A tyrosine set between two prolines in a loop was the landmark of this site on the target, a nucleoside triphosphate pyrophosphohydrolase from Rhodobacterales. Every structure and binding effect I describe was computed rather than measured, and could be mistaken.

Here was the target: MTTAQMTFNGAKLALFVGRRLLVIERDDFAHIPYPGHWDFPGGGREGQETPEACALRETREEVGLEVDVSAITWRQSYERRNGRVWFFAAHLPAQRERDIVLGDEGQGWALVTPQWYLDHPLAVPHFADYLRQYLAHADGHAGPKRICR

And here was the starting minibinder: PRKVSQEEMDALIEELRAAGLTPDQMLFFMLKYFRGEDPEQIPIAPPGDPNDPDALSEEEFLARVQKVYDYYQSQ

That tyrosine was the target's Y34. The binder's second helix lay against target residues D28 to P35, its long loop ran past P33, H126 and R80 to N82, and its third helix reached H37, L122 and P125. Each trial changed the parent, meaning the best design up to that point.

We begin with F28->M and N51->Q. The binder's F28 had packed on the target's D28, F29, A30 and P35, while N51 made a backbone hydrogen bond to N9. The predicted interface was far less stable, and the starting design stayed the parent. The variant could not be placed with confidence, so losing the aromatic ring was only one possible cause.

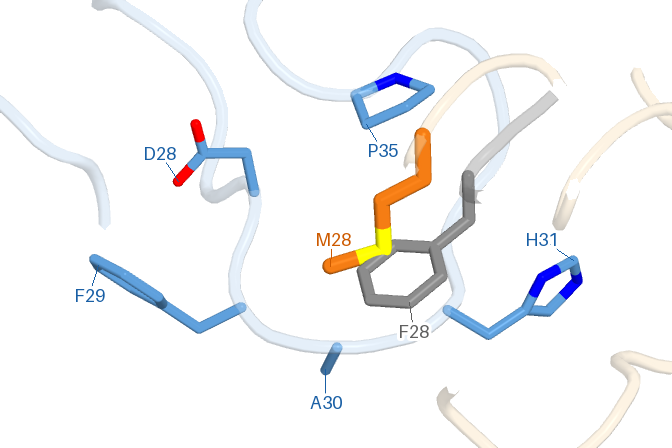
F28->M near target D28, F29, A30 and P35, with the old side chain gray, the new one orange and target residues blue. Here and below, any dashes link polar atoms that lie close in one sampled model; a bond that most other predictions lack is treated as absent in the text.

Trial 2 made P43->K and S57->D in the binder's loop, where P43 had no lasting contact and S57 grazed the target's R81. This variant was predicted to bind better and became the parent. D57 formed a salt bridge with R81, K43 brushed A30, and the binder's Y72 settled against L122. The charge pair was an attractive explanation, but neither mutation was tested alone.

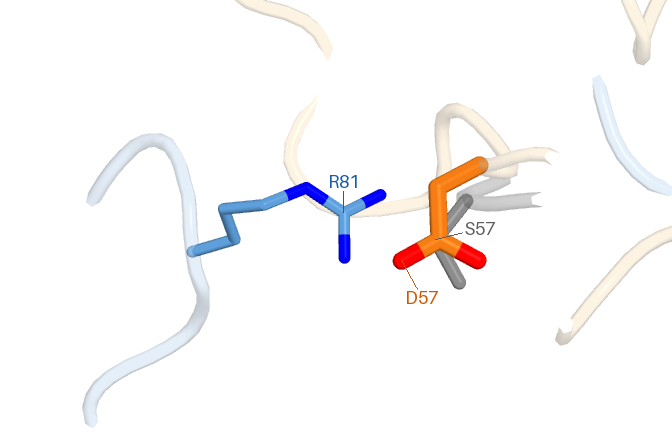
S57->D beside target R81.

Next came L16->A, away from the interface, and R64->H. R64 had packed on the target's Y34, H37 and P125, hydrogen bonding to H37 and the P121 backbone. Predicted binding went up, and both mutations were carried forward. H64 kept the Y34 and P125 packing and the H37 bond, while the binder's L27 moved onto Y34 and L31 onto H37. Perhaps a compact ring let helix 2 settle better, though A16 might have contributed.

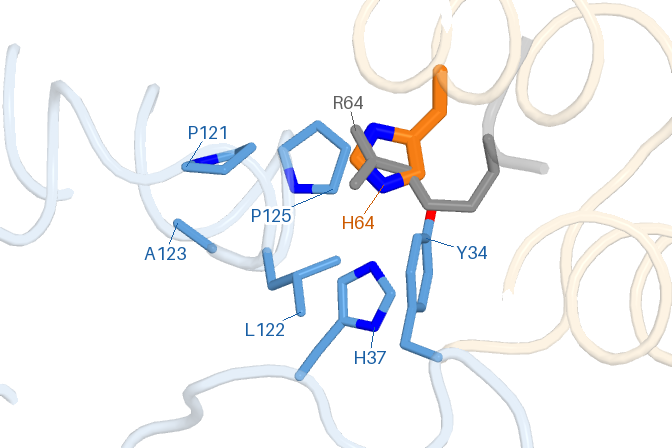
R64->H among target Y34, H37, P121 and P125.

Trial 4 combined L56->I with E60->H. L56 had rested on the target's Y34, with a backbone hydrogen bond to R81, and E60 paired with R80. The predicted effect was much weaker binding, so the parent stayed. I56 still touched Y34 but lost the backbone bond, H60 made no lasting contact, and the binder's D54 lost its salt bridge to R26. Either branching near the backbone or the missing charge could have been responsible.

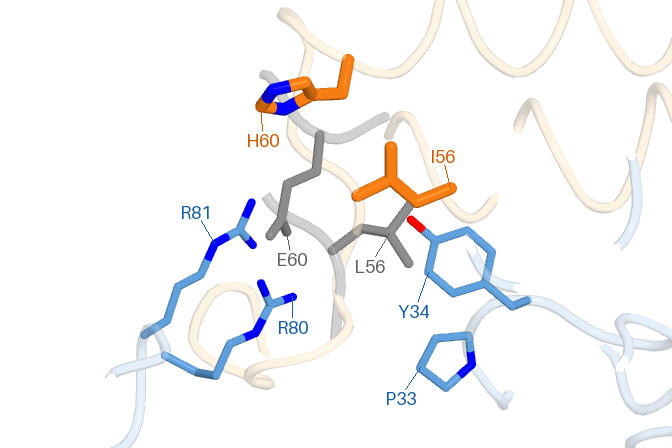
L56->I and E60->H near target Y34, R80 and R81.

Trial 5 tried L31->Y, replacing a helix 2 leucine that packed on the target's H37. Once it was introduced, the modelled interaction weakened, and leucine was kept. The tyrosine lay on P35 and G36 instead, suggesting that the larger side chain could not take the leucine's place against H37.

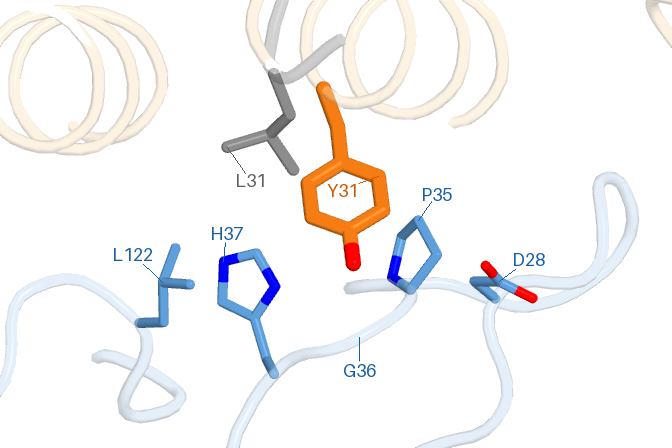
L31->Y near target P35, G36 and H37.

Then came F28->L with D57->E. F28 had covered the target's F29, A30 and P35, and D57 now rested against R81. Compared with the parent, the pair produced far looser predicted binding and was dropped. L28 touched D28 and P35 but no longer reached F29 or A30, and the binder's L31–H37 and D54–R26 contacts disappeared. E57 formed a salt bridge with R81, so I would suspect the lost ring, without being able to isolate it.

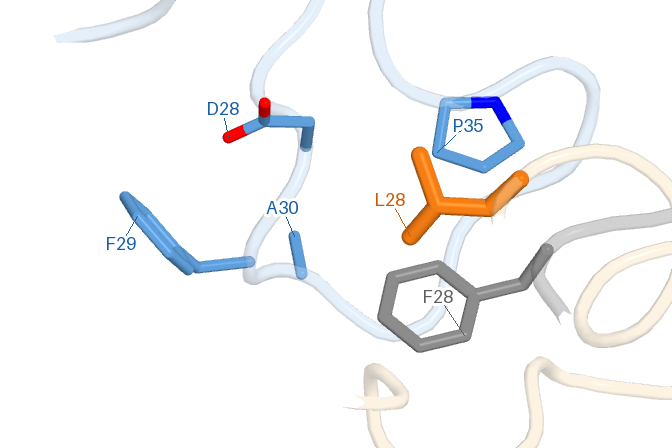
F28->L against target D28, F29, A30 and P35.

Trial 7 made N51->L and A55->W. N51 had only skimmed the target's N9 and N82, and A55 bonded to R81 through its backbone. The interface was predicted to be much less stable, and the parent stood. W55 found new packing on Y34 and P125, but the whole binder shifted, and its D54 lost R26 and P33. Making room for so large a ring may have pulled the loop out of register, although L51 changed too.

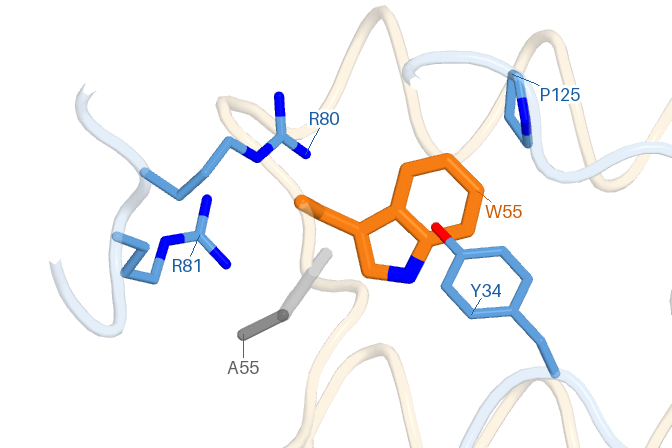
A55->W near target Y34, R81 and P125, with the old binder laid onto the new pose.

Trial 8 was D54->E alone. This binder aspartate had formed a salt bridge with the target's R26, hydrogen bonded to H126, and packed on P33, H126 and F127, despite the like charge of D39 nearby. The variant was expected to bind worse and was set aside. E54 kept P33, F127 and the H126 bond, but lost R26 and the packing on H126. The charge was unchanged, so the extra methylene probably misplaced it.

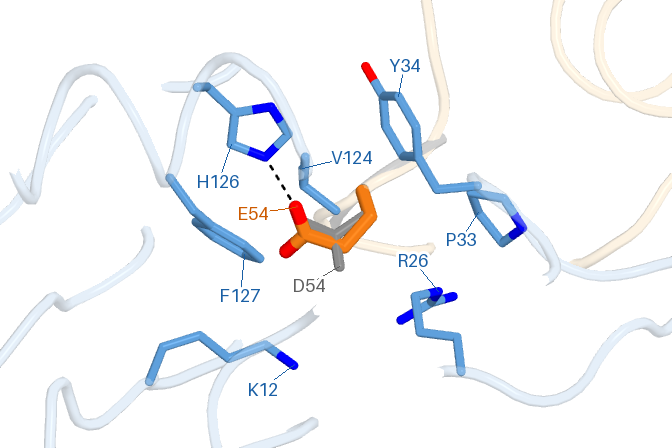
D54->E among target R26, P33, H126 and F127.

Trial 9 paired L56->F with E60->Q, changing the leucine on the target's Y34 and the glutamate paired with R80. Predicted binding fell steeply, and neither mutation was kept. No reliable pose emerged, so there were no new contacts to read. Added bulk at 56 and lost charge at 60 were both plausible causes.

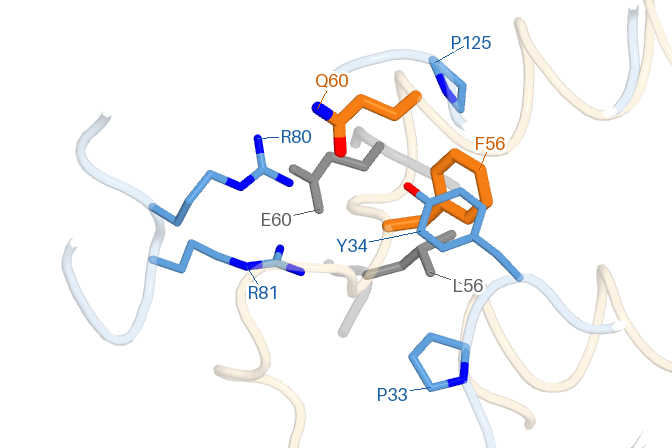
L56->F and E60->Q near target Y34, R80 and R81.

Trial 10 changed only that leucine on Y34, with L56->E. The computed effect was far weaker binding, leaving the parent in place. E56 packed on the tyrosine and even hydrogen bonded to it, but the backbone bond to R81 went, as did the binder's A45–H31 and D54–F127 contacts. A hydrogen bond apparently could not repay the cost of putting a charge where a nonpolar side chain had been.

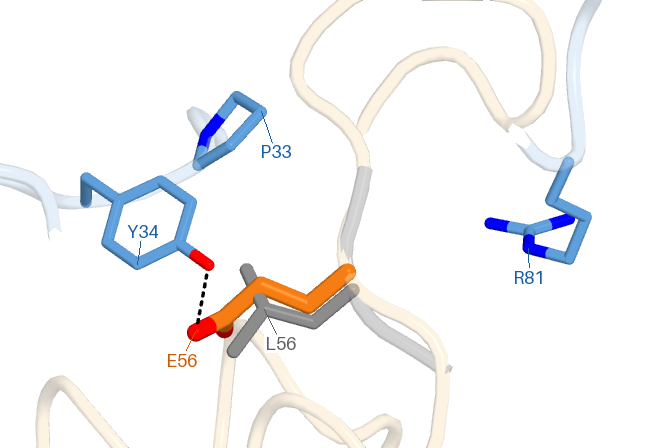
L56->E beside target P33, Y34 and R81.

Trial 11 put L56->T at the same position, against Y34 and R81. With it, the computed interaction weakened, and L56 stayed. Threonine preserved both contacts, yet the binder's D54 let go of H126, and A55 lost its backbone bond to R81. I would infer that leucine's shape both covered the tyrosine and held the neighbouring loop in position.

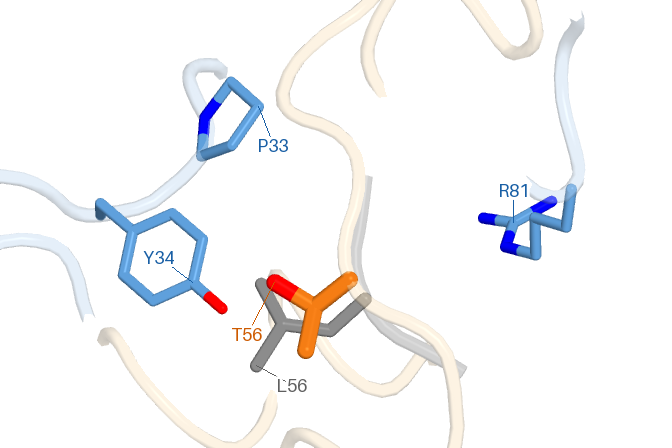
L56->T beside target P33, Y34 and R81.

Trial 12 joined M30->F to H64->Q. M30 had no regular contact with the target, while H64 packed on Y34 and P125 and hydrogen bonded to H37. The pair produced roughly equivalent predicted binding, so the parent was retained. F30 stayed off the interface. Q64 kept the histidine's contacts and added a bond to the P121 backbone, but the binder's L56 lost its bond to R81, so gains and losses may have cancelled.

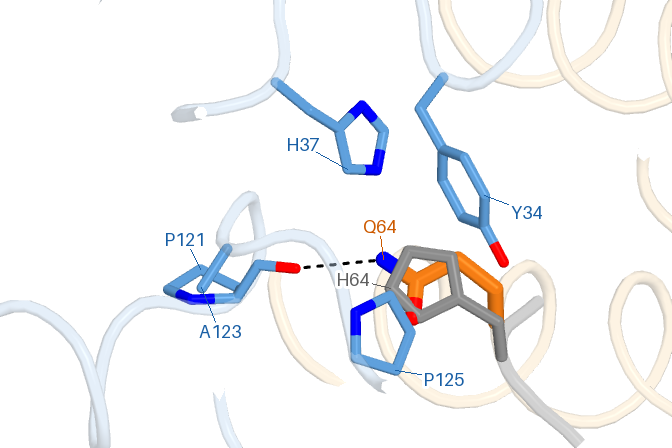
H64->Q among target Y34, H37, P121 and P125.

Trial 13 combined D54->E with E60->I, altering the acids paired with the target's R26 and R80, respectively. The modelled interface was far less stable, and both were discarded. E54 abandoned R26 for R80, I60 merely brushed Y34, and the backbone bonds from binder residues 55 and 56 to R81 vanished. The drop exceeded that for D54->E alone, suggesting that E60 mattered in its own right.

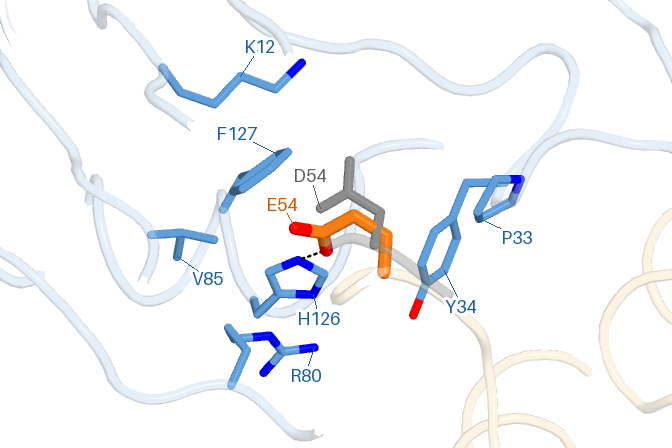
D54->E among target P33, R80, H126 and F127.

Trial 14 made A55->V, at the alanine whose backbone bonded to the target's R81. This variant was predicted to bind better and became the new parent. V55 bonded through its backbone to R80 instead, and the binder's G48 gained a backbone-to-backbone hydrogen bond with H31, though L56 lost its bond to R81. Valine added no packing of its own, so it may have acted by restricting the loop to a favorable shape.

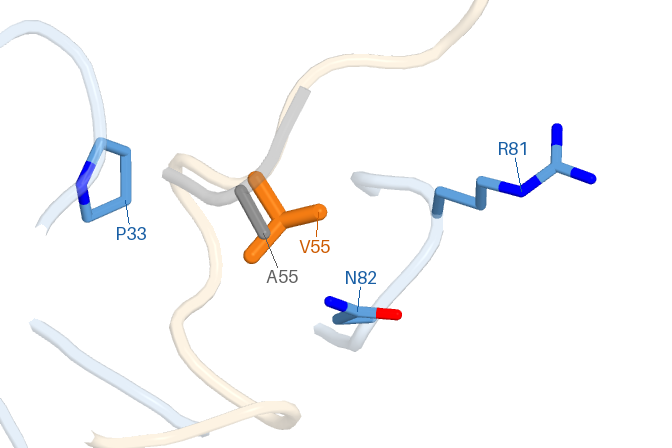
A55->V near target P33, R81 and N82.

Trial 15 tried L31->R and Y72->F. L31 now packed on the target's P35 and H37, and Y72 just grazed L122. Predicted binding went down, and the parent held. R31 made a salt bridge with D28 and hydrogen bonded and packed against G36, but left P35 and H37, while F72 had no lasting contact. As with tyrosine at 31, leaving H37 may have been the cost, though F72 was not ruled out.

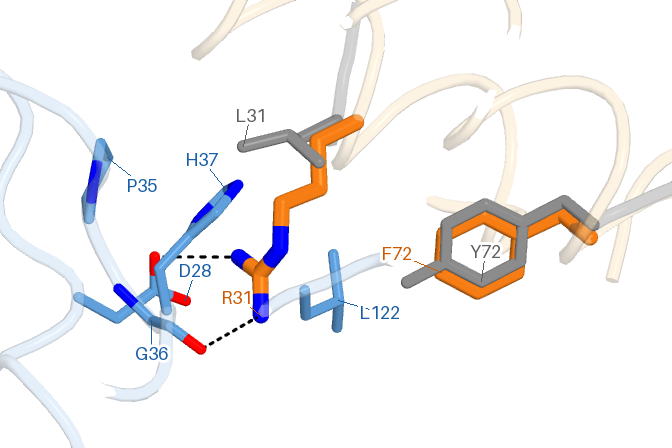
L31->R and Y72->F with target D28, P35, G36, H37 and L122.

Trial 16 made H64->Q by itself, replacing the ring that touched Y34, P125 and H37. The predicted effect was weaker binding, so histidine stayed. Q64 kept those partners and again bonded to the P121 backbone, but the binder's L31 lost H37, and A45 lost A30 and H31. Those losses may have outweighed the gains. The difference from trial 12 could have reflected either M30->F there or V55 here.

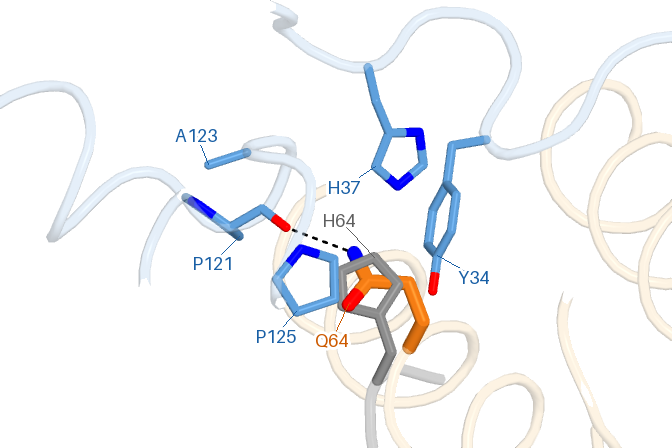
H64->Q alone among target Y34, H37, P121 and P125.

Trial 17 reversed a charge with K43->E, at a loop residue that only brushed the target's A30. The predicted interaction persisted essentially unaltered, and the parent was kept. E43 brushed A30 just as lightly, suggesting that charge mattered little here.

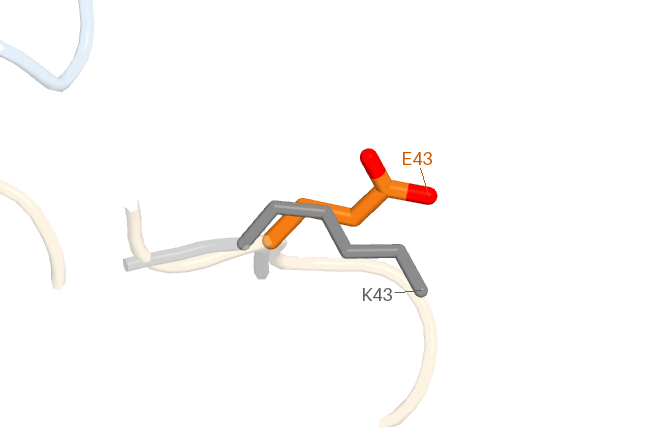
K43->E, with no target residue close enough to be drawn.

The best design was therefore that of trial 14, carrying L16->A, P43->K, A55->V, S57->D and R64->H. It had a confidently modelled interface and was predicted to bind far better than the start.

Its sequence was: PRKVSQEEMDALIEEARAAGLTPDQMLFFMLKYFRGEDPEQIKIAPPGDPNDPDVLDEEEFLAHVQKVYDYYQSQ

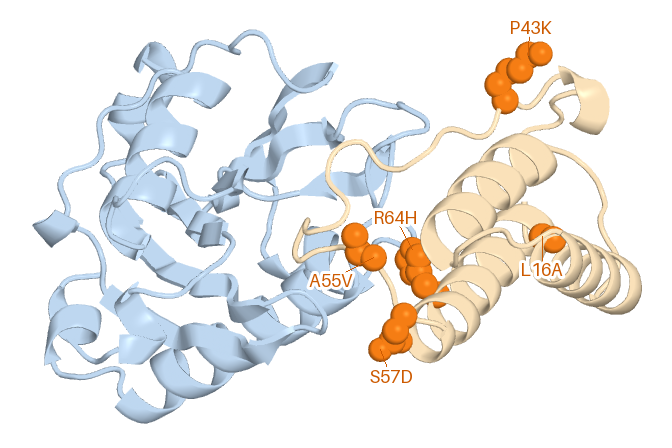
The final complex, with the target pale blue, the binder pale orange and side chains that differ from the start as orange spheres.

So what did this target want? The predictions favored nonpolar packing around its Y34 loop, with binder L56 on Y34, L31 on P35 and H37, and probably an aromatic F28 across F29, A30 and P35. At 64 they favored a compact histidine that packed on Y34 and P125 while hydrogen bonding to H37.

They also favored precisely placed acids, with a short aspartate at 54 for the target's R26 and H126 and, less directly tested, a glutamate at 60 for R80. Valine suited position 55, in a loop held largely by backbone hydrogen bonds, while the charge at 43 made little difference.

They argued against longer side chains at 31 and 54, polar or charged ones at 56, and probably a bulky ring at 55. Above all, a new hydrogen bond or salt bridge seldom improved predicted binding when it came at the expense of the surrounding fit.